User: The target is an archaeal NifU-like protein involved in Fe-S cluster formation: MYGDRLMDHYRKPRNQEDPGEDAVEGENPSCGDHVEMSVETEEGRVAEVRHDEDACAVCTAAASIVSEEAAGMDVEDALDADHNWMEGELGTELSPMRRKCGMLPLKTLQKALDS

The starting design is a 94-residue minibinder: PPSYFGFEGVSFDPEEVANDPETVEAAMRVMEIMLREYLRRNGNRELSEEEVEDLFEFMLGDLLDGQAFRFRKENPELFREMKRRFVEIYRRLR

Here is the predicted structure of the unmutated complex.
Amino acid sequence: MYGDRLMDHYRKPRNQEDPGEDAVEGENPSCGDHVEMSVETEEGRVAEVRHDEDACAVCTAAASIVSEEAAGMDVEDALDADHNWMEGELGTELSPMRRKCGMLPLKTLQKALDS
Amino acid sequence: PPSYFGFEGVSFDPEEVANDPETVEAAMRVMEIMLREYLRRNGNRELSEEEVEDLFEFMLGDLLDGQAFRFRKENPELFREMKRRFVEIYRRLR
């Protein structure tokens, strides 16, 4: 359930740094999670994702995973990613309630891509 | 298989955990079972205290159905006690 990859991303988050003044915010009132993300794109692809968050373990690990896995994706593919994609990357299925926490970083990235 | 070590659908109400010592004890028993299964699946690899503390945060998140972060903010002393007890459980199982 909690595979080495998920734990590693929680312990050693990738791209967790000040996302800058162009950061987009995501919040989940149900669990109190808050995420900030910024994205740079090049030629229709995601180039770099930065994030900072005040959130639960799943959300924190998810932000790290999203930042790493989204790099190199076509923007359209990143926008089309859904909970199946996220659960696949997390290595676990999410209950409807836990889905809000686990999906927050992906939704925040998508908000940034649309802005 | 489901995302919870065979405990799919098992969760605790954060308010009951916060206000009922028997519910804390039940939650800690389930967390010990989850920890034993985690260790078994990972070849009984020795974990650092920091790794055990991180694991507590993931497992509590599962047990409180995504509400562990709010629980921590509202019940910081109980959260710290439960984490300390979880580390002690690991030491006993090691």
């Amino acid at each position: 359930m909690y595979g080495d990859r998920l734990m590693d991303h929680y312990r050693k988050p990738r791209n967790q740094e000040d996302p800058g003044e162009d950061a987009v915010e995501g919040e989940n009132p149900s669990c109190g999670d808050h995420v900030e993300m910024s994205v740079e794109t090049e030629e229709g692809r995601v180039a770099e994702v930065r994030h900072d968050e005040d959130a639960c373990a799943v959300c924190t690990a998810a932000a790290s995973i999203v930042s790493e896995e989204a790099a190199g994706m076509d923007v359209e593919d990143a926008l089309d990613a859904d909970h199946n994609w996220m659960e696949g990357e997390l290595g676990t299925e999410l209950s409807p309630m836990r889905r809000k926490c686990g999906m927050l970083p992906l939704k925040t990235l998508q908000k940034a891509l649309d802005s | 298989p489901p995302s919870y070590f065979g405990f799919e659908g098992v969760s605790f109400d954060p308010e009951e955990v916060a206000n009922d010592p028997e519910t804390v004890e039940a939650a800690m028993r389930v967390m010990e079972i989850m920890l034993r299964e985690y260790l078994r699946r990972n070849g009984n690899r020795e974990l650092s205290e920091e790794e055990v503390e991180d694991l507590f945060e993931f497992m509590l998140g599962d047990l409180l159905d995504g509400q562990a972060f709010r629980f921590r903010k509202e019940n910081p002393e109980l959260f710290r006690e439960m984490k300390r007890r979880f580390v002690e459980i690991y030491r006993r199982l090691r």

Where do they meet?

Reply: Binder helix 3 lies against target Tyr2, Leu6, Met7, Tyr10, Arg11, Ala57 and Val58. Binder helix 4 meets the target stretches around Cys31 and Cys56. All structures and binding effects here are computed; nothing has been made or measured.

User: In the binder, loop residue Arg45 grazes target Asp4, Phe58 on helix 3 contacts target Tyr2, Leu6, Met7, Tyr10, Ala57 and Val58, and Lys73 on helix 4 pairs with target Asp54. True or false: R45V/F58Y/K73R would favor binding.

Reply: False; predicted binding is far worse, so the start remains the incumbent, our best design so far. No reliable pose emerges to explain this. Burying a hydroxyl at position 58 might be costly, but that substitution is not isolated.

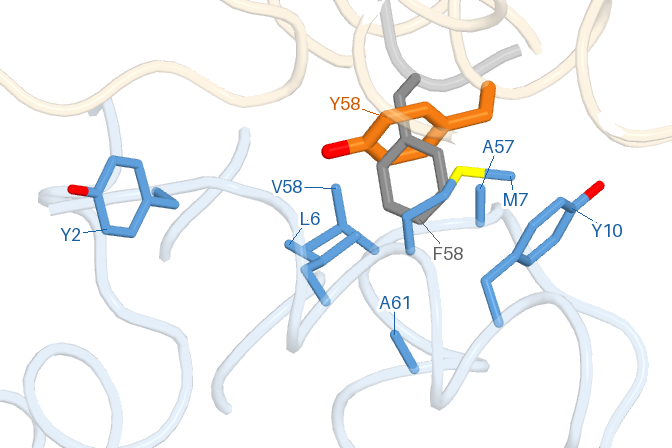
F58Y is shown with the old side chain gray, the new one orange, and target residues including Leu6, Tyr10 and Val58 blue. These views use one predicted model apiece and draw its polar contacts as dashes; the text counts only contacts that most of the models share.

User: Binder loop residue Tyr4 touches target Met1, and Phe69 on helix 4 covers target Gly32, Asp54, Ala55 and Cys56. Following Y4F/F69R, how does binding compare?

Reply: It is predicted to be comparable, so the incumbent stays. Phe4 reaches target Leu6, Val58, Thr92 and Arg98, while Arg69 forms a salt bridge with target Asp54. Lost hydrogen bonds to target Tyr2 and Tyr10 may offset these gains.

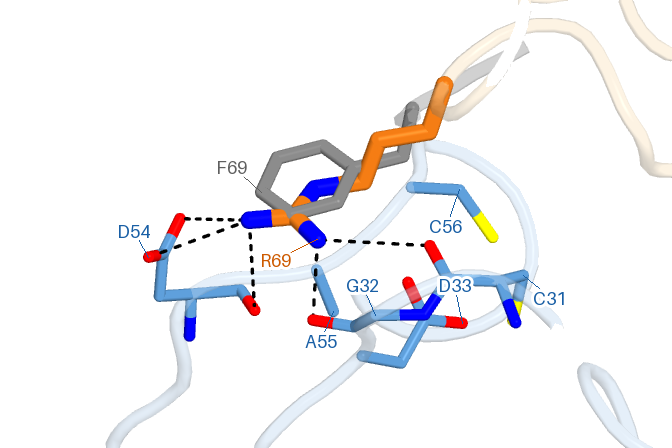
F69R is shown beside target Gly32, Asp54, Ala55 and Cys56.

User: The binder's own Asp54, on helix 3, touches target Tyr10 and pairs with target Arg11. How does D54A change affinity?

Reply: It raises predicted affinity greatly, and this variant becomes the incumbent. Ala54 nestles against target Met7, Tyr10 and Arg11. A methyl group probably suits this patch better than a carboxylate, which can pay more for shedding water than its salt bridge returns.

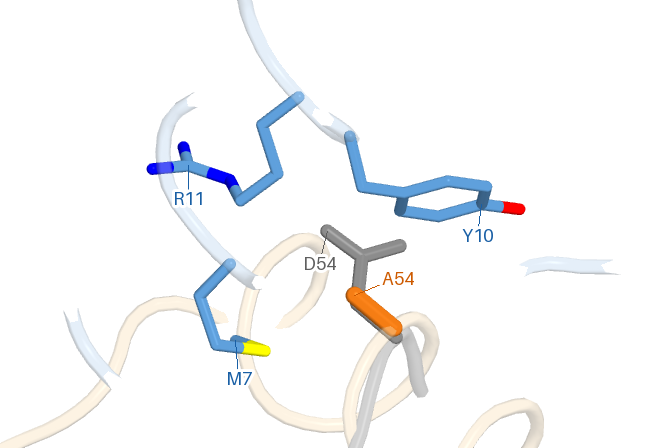
D54A is shown against target Met7, Tyr10 and Arg11.

User: Binder Arg70, on helix 4, hydrogen-bonds to the backbone of target Pro29 and Ser30. Does R70L sacrifice binding strength?

Reply: No, modelled strength is preserved, though the substitution is not kept. Leu70 rests against target Cys31 and Gly32, perhaps trading polar contacts for packing of similar value.

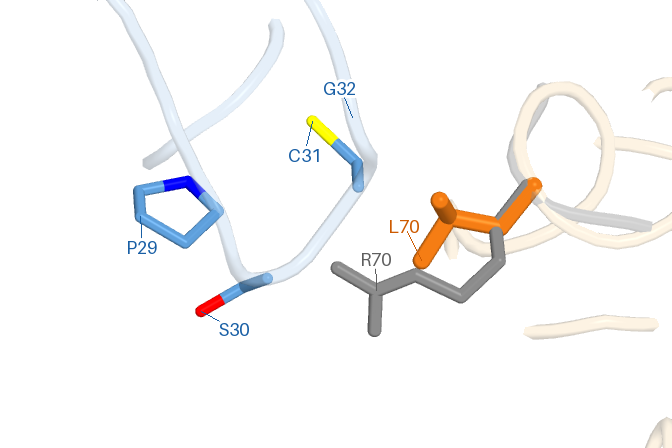
R70L is shown near target Pro29, Ser30, Cys31 and Gly32.

User: Binder Asp62, on helix 3, pairs with target Arg98. On helix 4, Ala68 has no steady partner, and Phe69 covers target Gly32, Asp33 and Asp54 through Cys56. Does D62E/A68S/F69A leave binding unchanged?

Reply: No, predicted binding rises sharply, and all three are carried forward. Glu62 and Ser68 only brush the target, while Ala69 fits against target Gly32, Ala55 and Cys56. Binder Arg72 gains a salt bridge to target Asp54 and a hydrogen bond to the target Ala55 backbone, and binder Lys73 bonds to the target Gly32 backbone. Removing the ring may let helix 4 settle closer, although the credit belongs to the set.

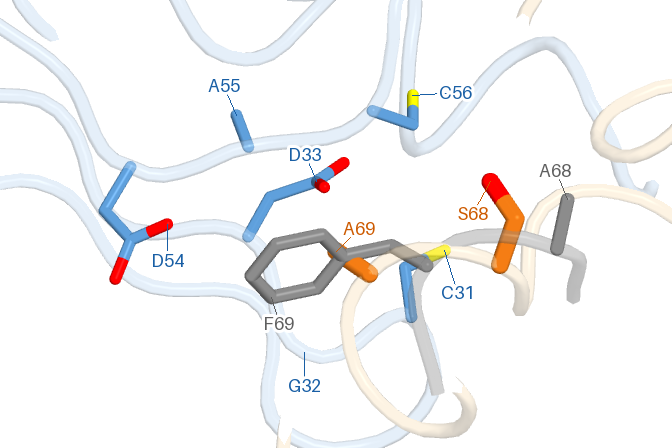
F69A and A68S are shown with target Cys31, Gly32, Asp54 and Cys56.

User: Binder Arg41, on helix 2, touches target Met1; Ala54 meets target Met7, Tyr10 and Arg11; and loop residue Asp65 lies against target Met97. Would R41Q/A54D/D65N bind better or worse than the incumbent?

Reply: Far worse in the prediction, so it is dropped. Gln41 loses contact, and Asn65 still meets target Met97. Binder Asp54 regains its bridge to target Arg11, but loses target Met7, and binder Glu51 loses its own Arg11 bridge. Given the earlier gain from D54A alone, its reversal is the likeliest cause.

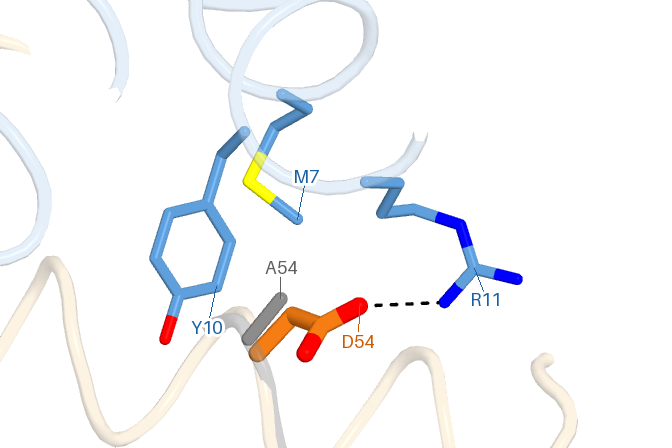
A54D is shown beside target Met7, Tyr10 and Arg11.

User: Binder Pro2, in the opening loop, has no stable target contact. True or false: P2N would favor binding.

Reply: False; computed binding is about the same, and proline stays. Asn2 touches target Ser95, while binder Glu50 loses its salt bridge to target Arg11. These changes may be minor or may cancel.

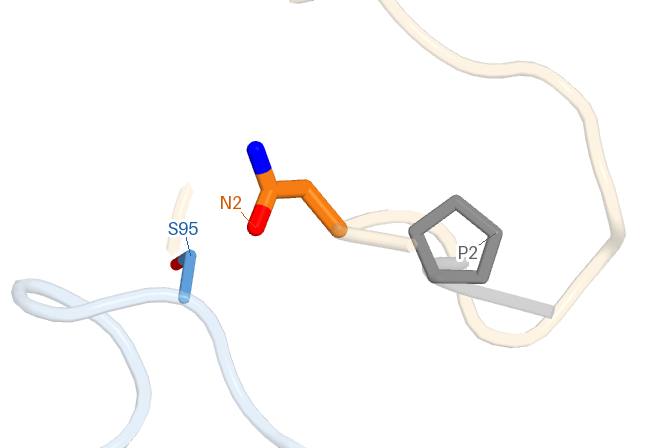
P2N is shown next to target Ser95.

User: Binder Glu51, on helix 3, lies against target Arg11 and pairs with its charge, while Ala69 meets target Gly32, Ala55 and Cys56. How does binding compare following E51D/A69G?

Reply: It is predicted to be worse, so the incumbent stands. Asp51 keeps the salt bridge without the packing, and Gly69 only skims the target. Binder Arg45 gains a bridge to target Asp4, while binder Glu50 loses its own. Both shortened residues probably give up useful packing, and glycine may also loosen the helix.

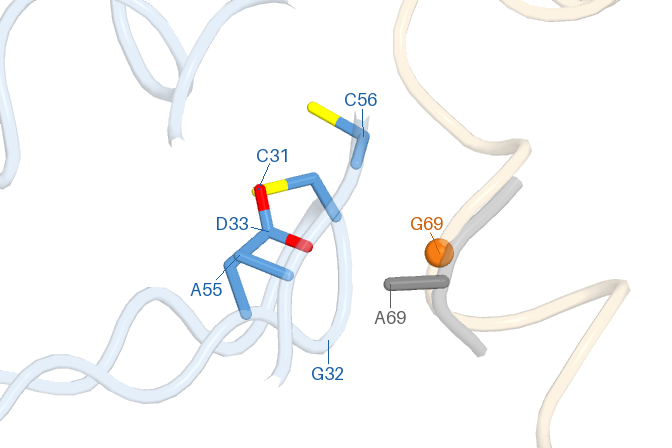
A69G is shown with target Gly32, Ala55 and Cys56.

User: Binder Tyr4 now contacts target Tyr2 and Leu6, while Gly61 and Glu62 on helix 3 graze target Arg98. What does Y4L/G61E/E62D do to affinity?

Reply: Expected affinity is essentially unchanged, and none is kept. Leu4 meets target Met1 and Tyr2, Glu61 reaches target Cys56 and Val58, and Asp62 pairs with target Arg98. Binder Asp65 loses target Met97, possibly offsetting the additions.

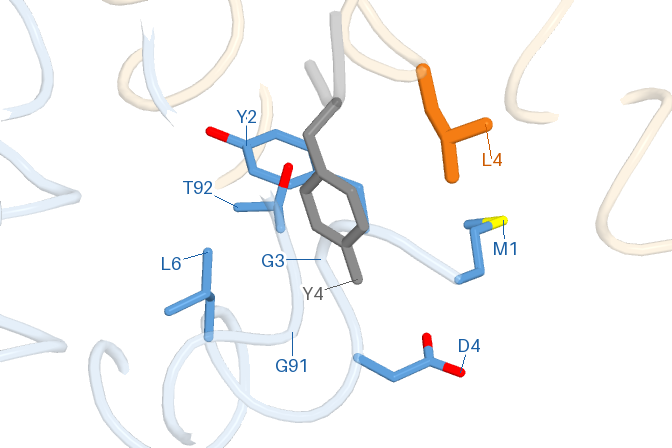
Y4L is shown near target Met1, Tyr2 and Leu6.

User: Binder Met59, on helix 3, only brushes target Tyr2. Does M59I cost binding strength?

Reply: No, predicted strength holds, and the incumbent remains. Ile59 has no persistent contact, suggesting that the methionine's light touch contributes little.

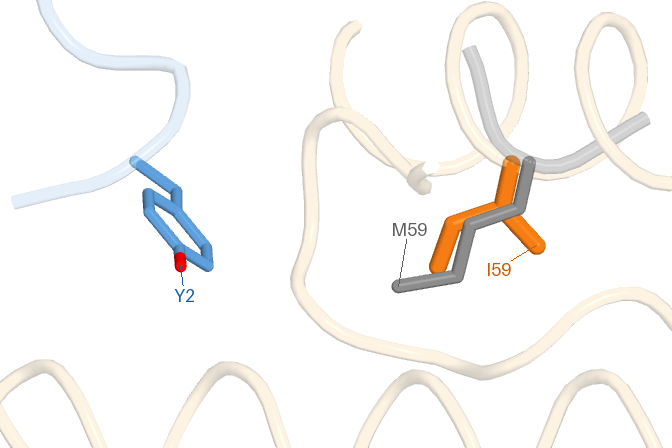
M59I is shown with target Tyr2.

User: Binder Ser68 lightly touches target Cys31 and Cys56. Does S68A leave binding unchanged?

Reply: Yes, as modelled, and serine stays. Ala68 grazes the same cysteines. The hydroxyl seems dispensable, which points to D62E, F69A or both for the earlier gain.

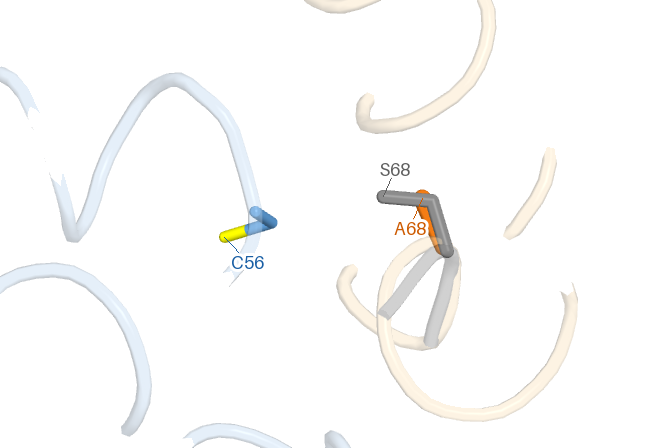
S68A is shown beside target Cys56.

User: On binder helix 3, Glu50 pairs with target Arg11, and Gly61 scarcely reaches target Arg98. Would E50D/G61V bind better or worse?

Reply: Better, by prediction, and it becomes the incumbent. Asp50 keeps the salt bridge, while Val61 sits against target Cys56, Val58 and Arg98. Valine plausibly fills space that glycine leaves empty, without the charge that glutamate brings there, though E50D may also contribute.

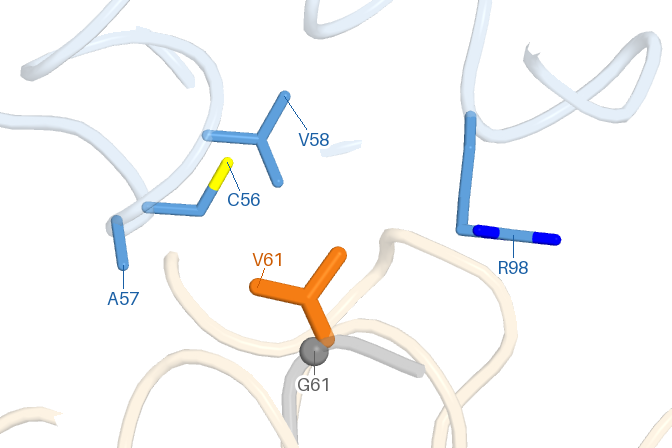
G61V is shown among target Cys56, Ala57, Val58 and Arg98.

User: Arg94, at the binder's C-terminus, makes no steady contact. True or false: R94Q would favor binding.

Reply: False; predicted binding is unaffected, so arginine stays. Gln94 finds no partner either, presumably because it lies away from the interface.

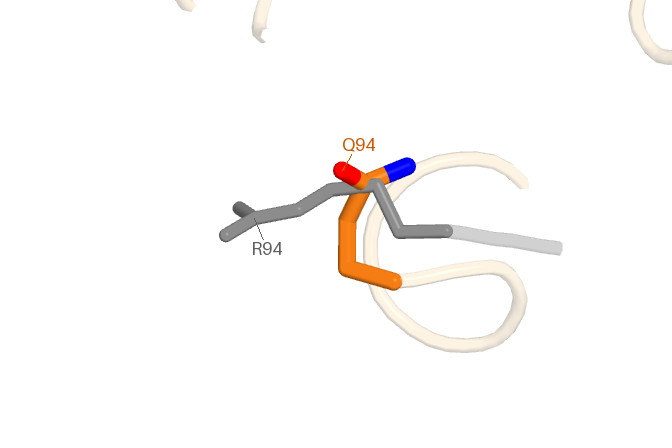
R94Q is shown with no target residue close enough to draw.

User: Binder Tyr4 now touches target Tyr2 and Gly3. Loop residue Gly66 skims target Cys31, Arg98 and Cys101, and Ser68 skims target Cys31 and Cys56. Following Y4V/G66W/S68W, how does the binder compare?

Reply: Its computed binding is far worse, and the variant is discarded. Val4 meets target Leu6 and Thr92, Trp66 spreads across target residues including Val58, Leu94 and Cys101, and Trp68 touches target Cys56. However, binder Arg72 and Lys73 lose hydrogen bonds to the backbone of target Ala55 and Asp54. The large rings may shift helix 4 out of position.

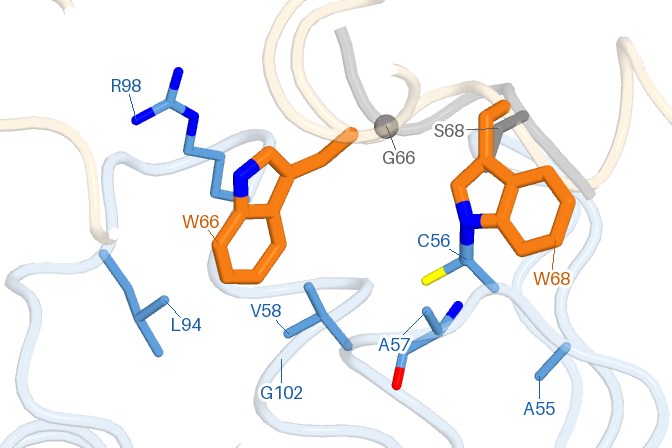
G66W and S68W are shown with target Cys56, Val58, Leu94 and Arg98.

User: Binder Tyr4 and Gly66 have those same starting contacts, and Asp65 rests on target Met97. How does Y4F/D65P/G66E change affinity?

Reply: It lowers predicted affinity, so the incumbent holds. Phe4 touches target Met1 and Tyr2, Pro65 hardly reaches target Met97, and Glu66 meets target Cys31, Met97 and Lys100. Adding proline and removing glycine may strain the turn between helices 3 and 4.

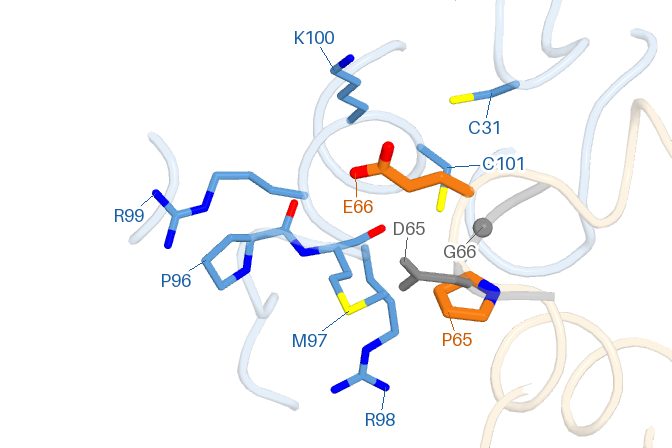
G66E and D65P are shown near target Cys31, Met97 and Lys100.

User: Binder Asp50 and Glu51 both pair with target Arg11, and Ala54 fits against target Met7, Tyr10 and Arg11. Does D50E/E51L/A54W sacrifice strength?

Reply: Yes, the predicted loss is large, and the variant is rejected. Glu50 has no steady contact, Leu51 meets target Met7, and Trp54 touches the same residues as alanine. Both salt bridges vanish, and tryptophan may crowd the patch, but these effects cannot be separated.

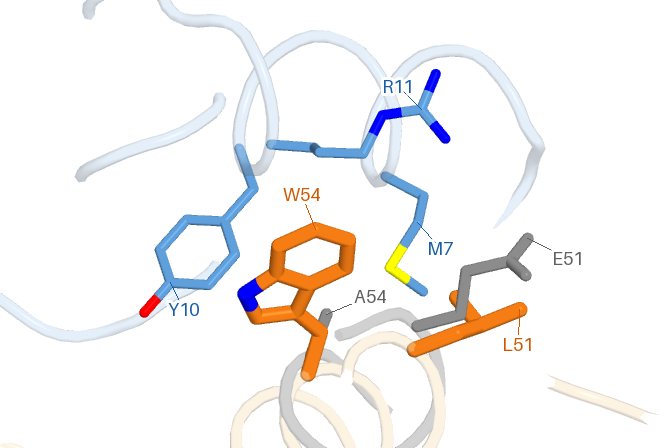
A54W and E51L are shown against target Met7, Tyr10 and Arg11.

User: Binder Pro2 still lacks a partner, and Gln67 on helix 4 grazes target Ser30 and Cys31. Does P2N/Q67R leave binding unchanged?

Reply: Yes, predicted binding is about the same, and neither is kept. Asn2 touches target Ser95 and makes a backbone hydrogen bond with target Arg98, while Arg67 remains a glancing contact. The added contacts bring no evident benefit.

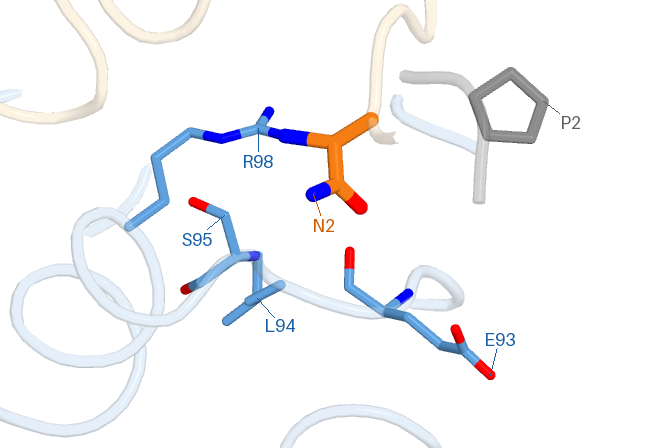
P2N is shown with target Glu93, Leu94, Ser95 and Arg98.

User: Which design is best overall?

Reply: The incumbent carries E50D/D54A/G61V/D62E/A68S/F69A and is predicted to bind far better than the start: PPSYFGFEGVSFDPEEVANDPETVEAAMRVMEIMLREYLRRNGNRELSEDEVEALFEFMLVELLDGQSARFRKENPELFREMKRRFVEIYRRLR

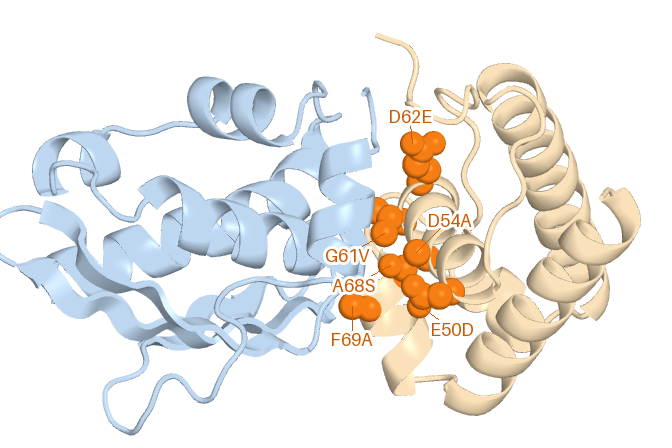
The final complex is shown with the target pale blue, the binder pale orange, and side chains that differ from the start as orange spheres.

User: What does this target want from a binder?

Reply: On binder helix 3, the predictions favor a nonpolar face: small Ala54 against target Met7 and Tyr10, aromatic Phe58 across target Leu6 and Val58, and compact Val61 beside target Cys56. Acidic residues at binder positions 50 and 51 pair with target Arg11. On helix 4, they favor Ala69 against target Gly32, Ala55 and Cys56, with basic Arg72 and Lys73 engaging target Asp54 and nearby backbone. Of the gains, only D54A is established by a single substitution.

Changes at binder positions 2, 59, 67, 70 and 94 make little predicted difference. Aspartate at binder position 54 is disfavored. On the weaker evidence of combined substitutions, so are tryptophan at 54, 66 or 68, tyrosine at 58, glycine at 69, a stiffened turn at 65 and 66, and loss of the salt bridges to target Arg11.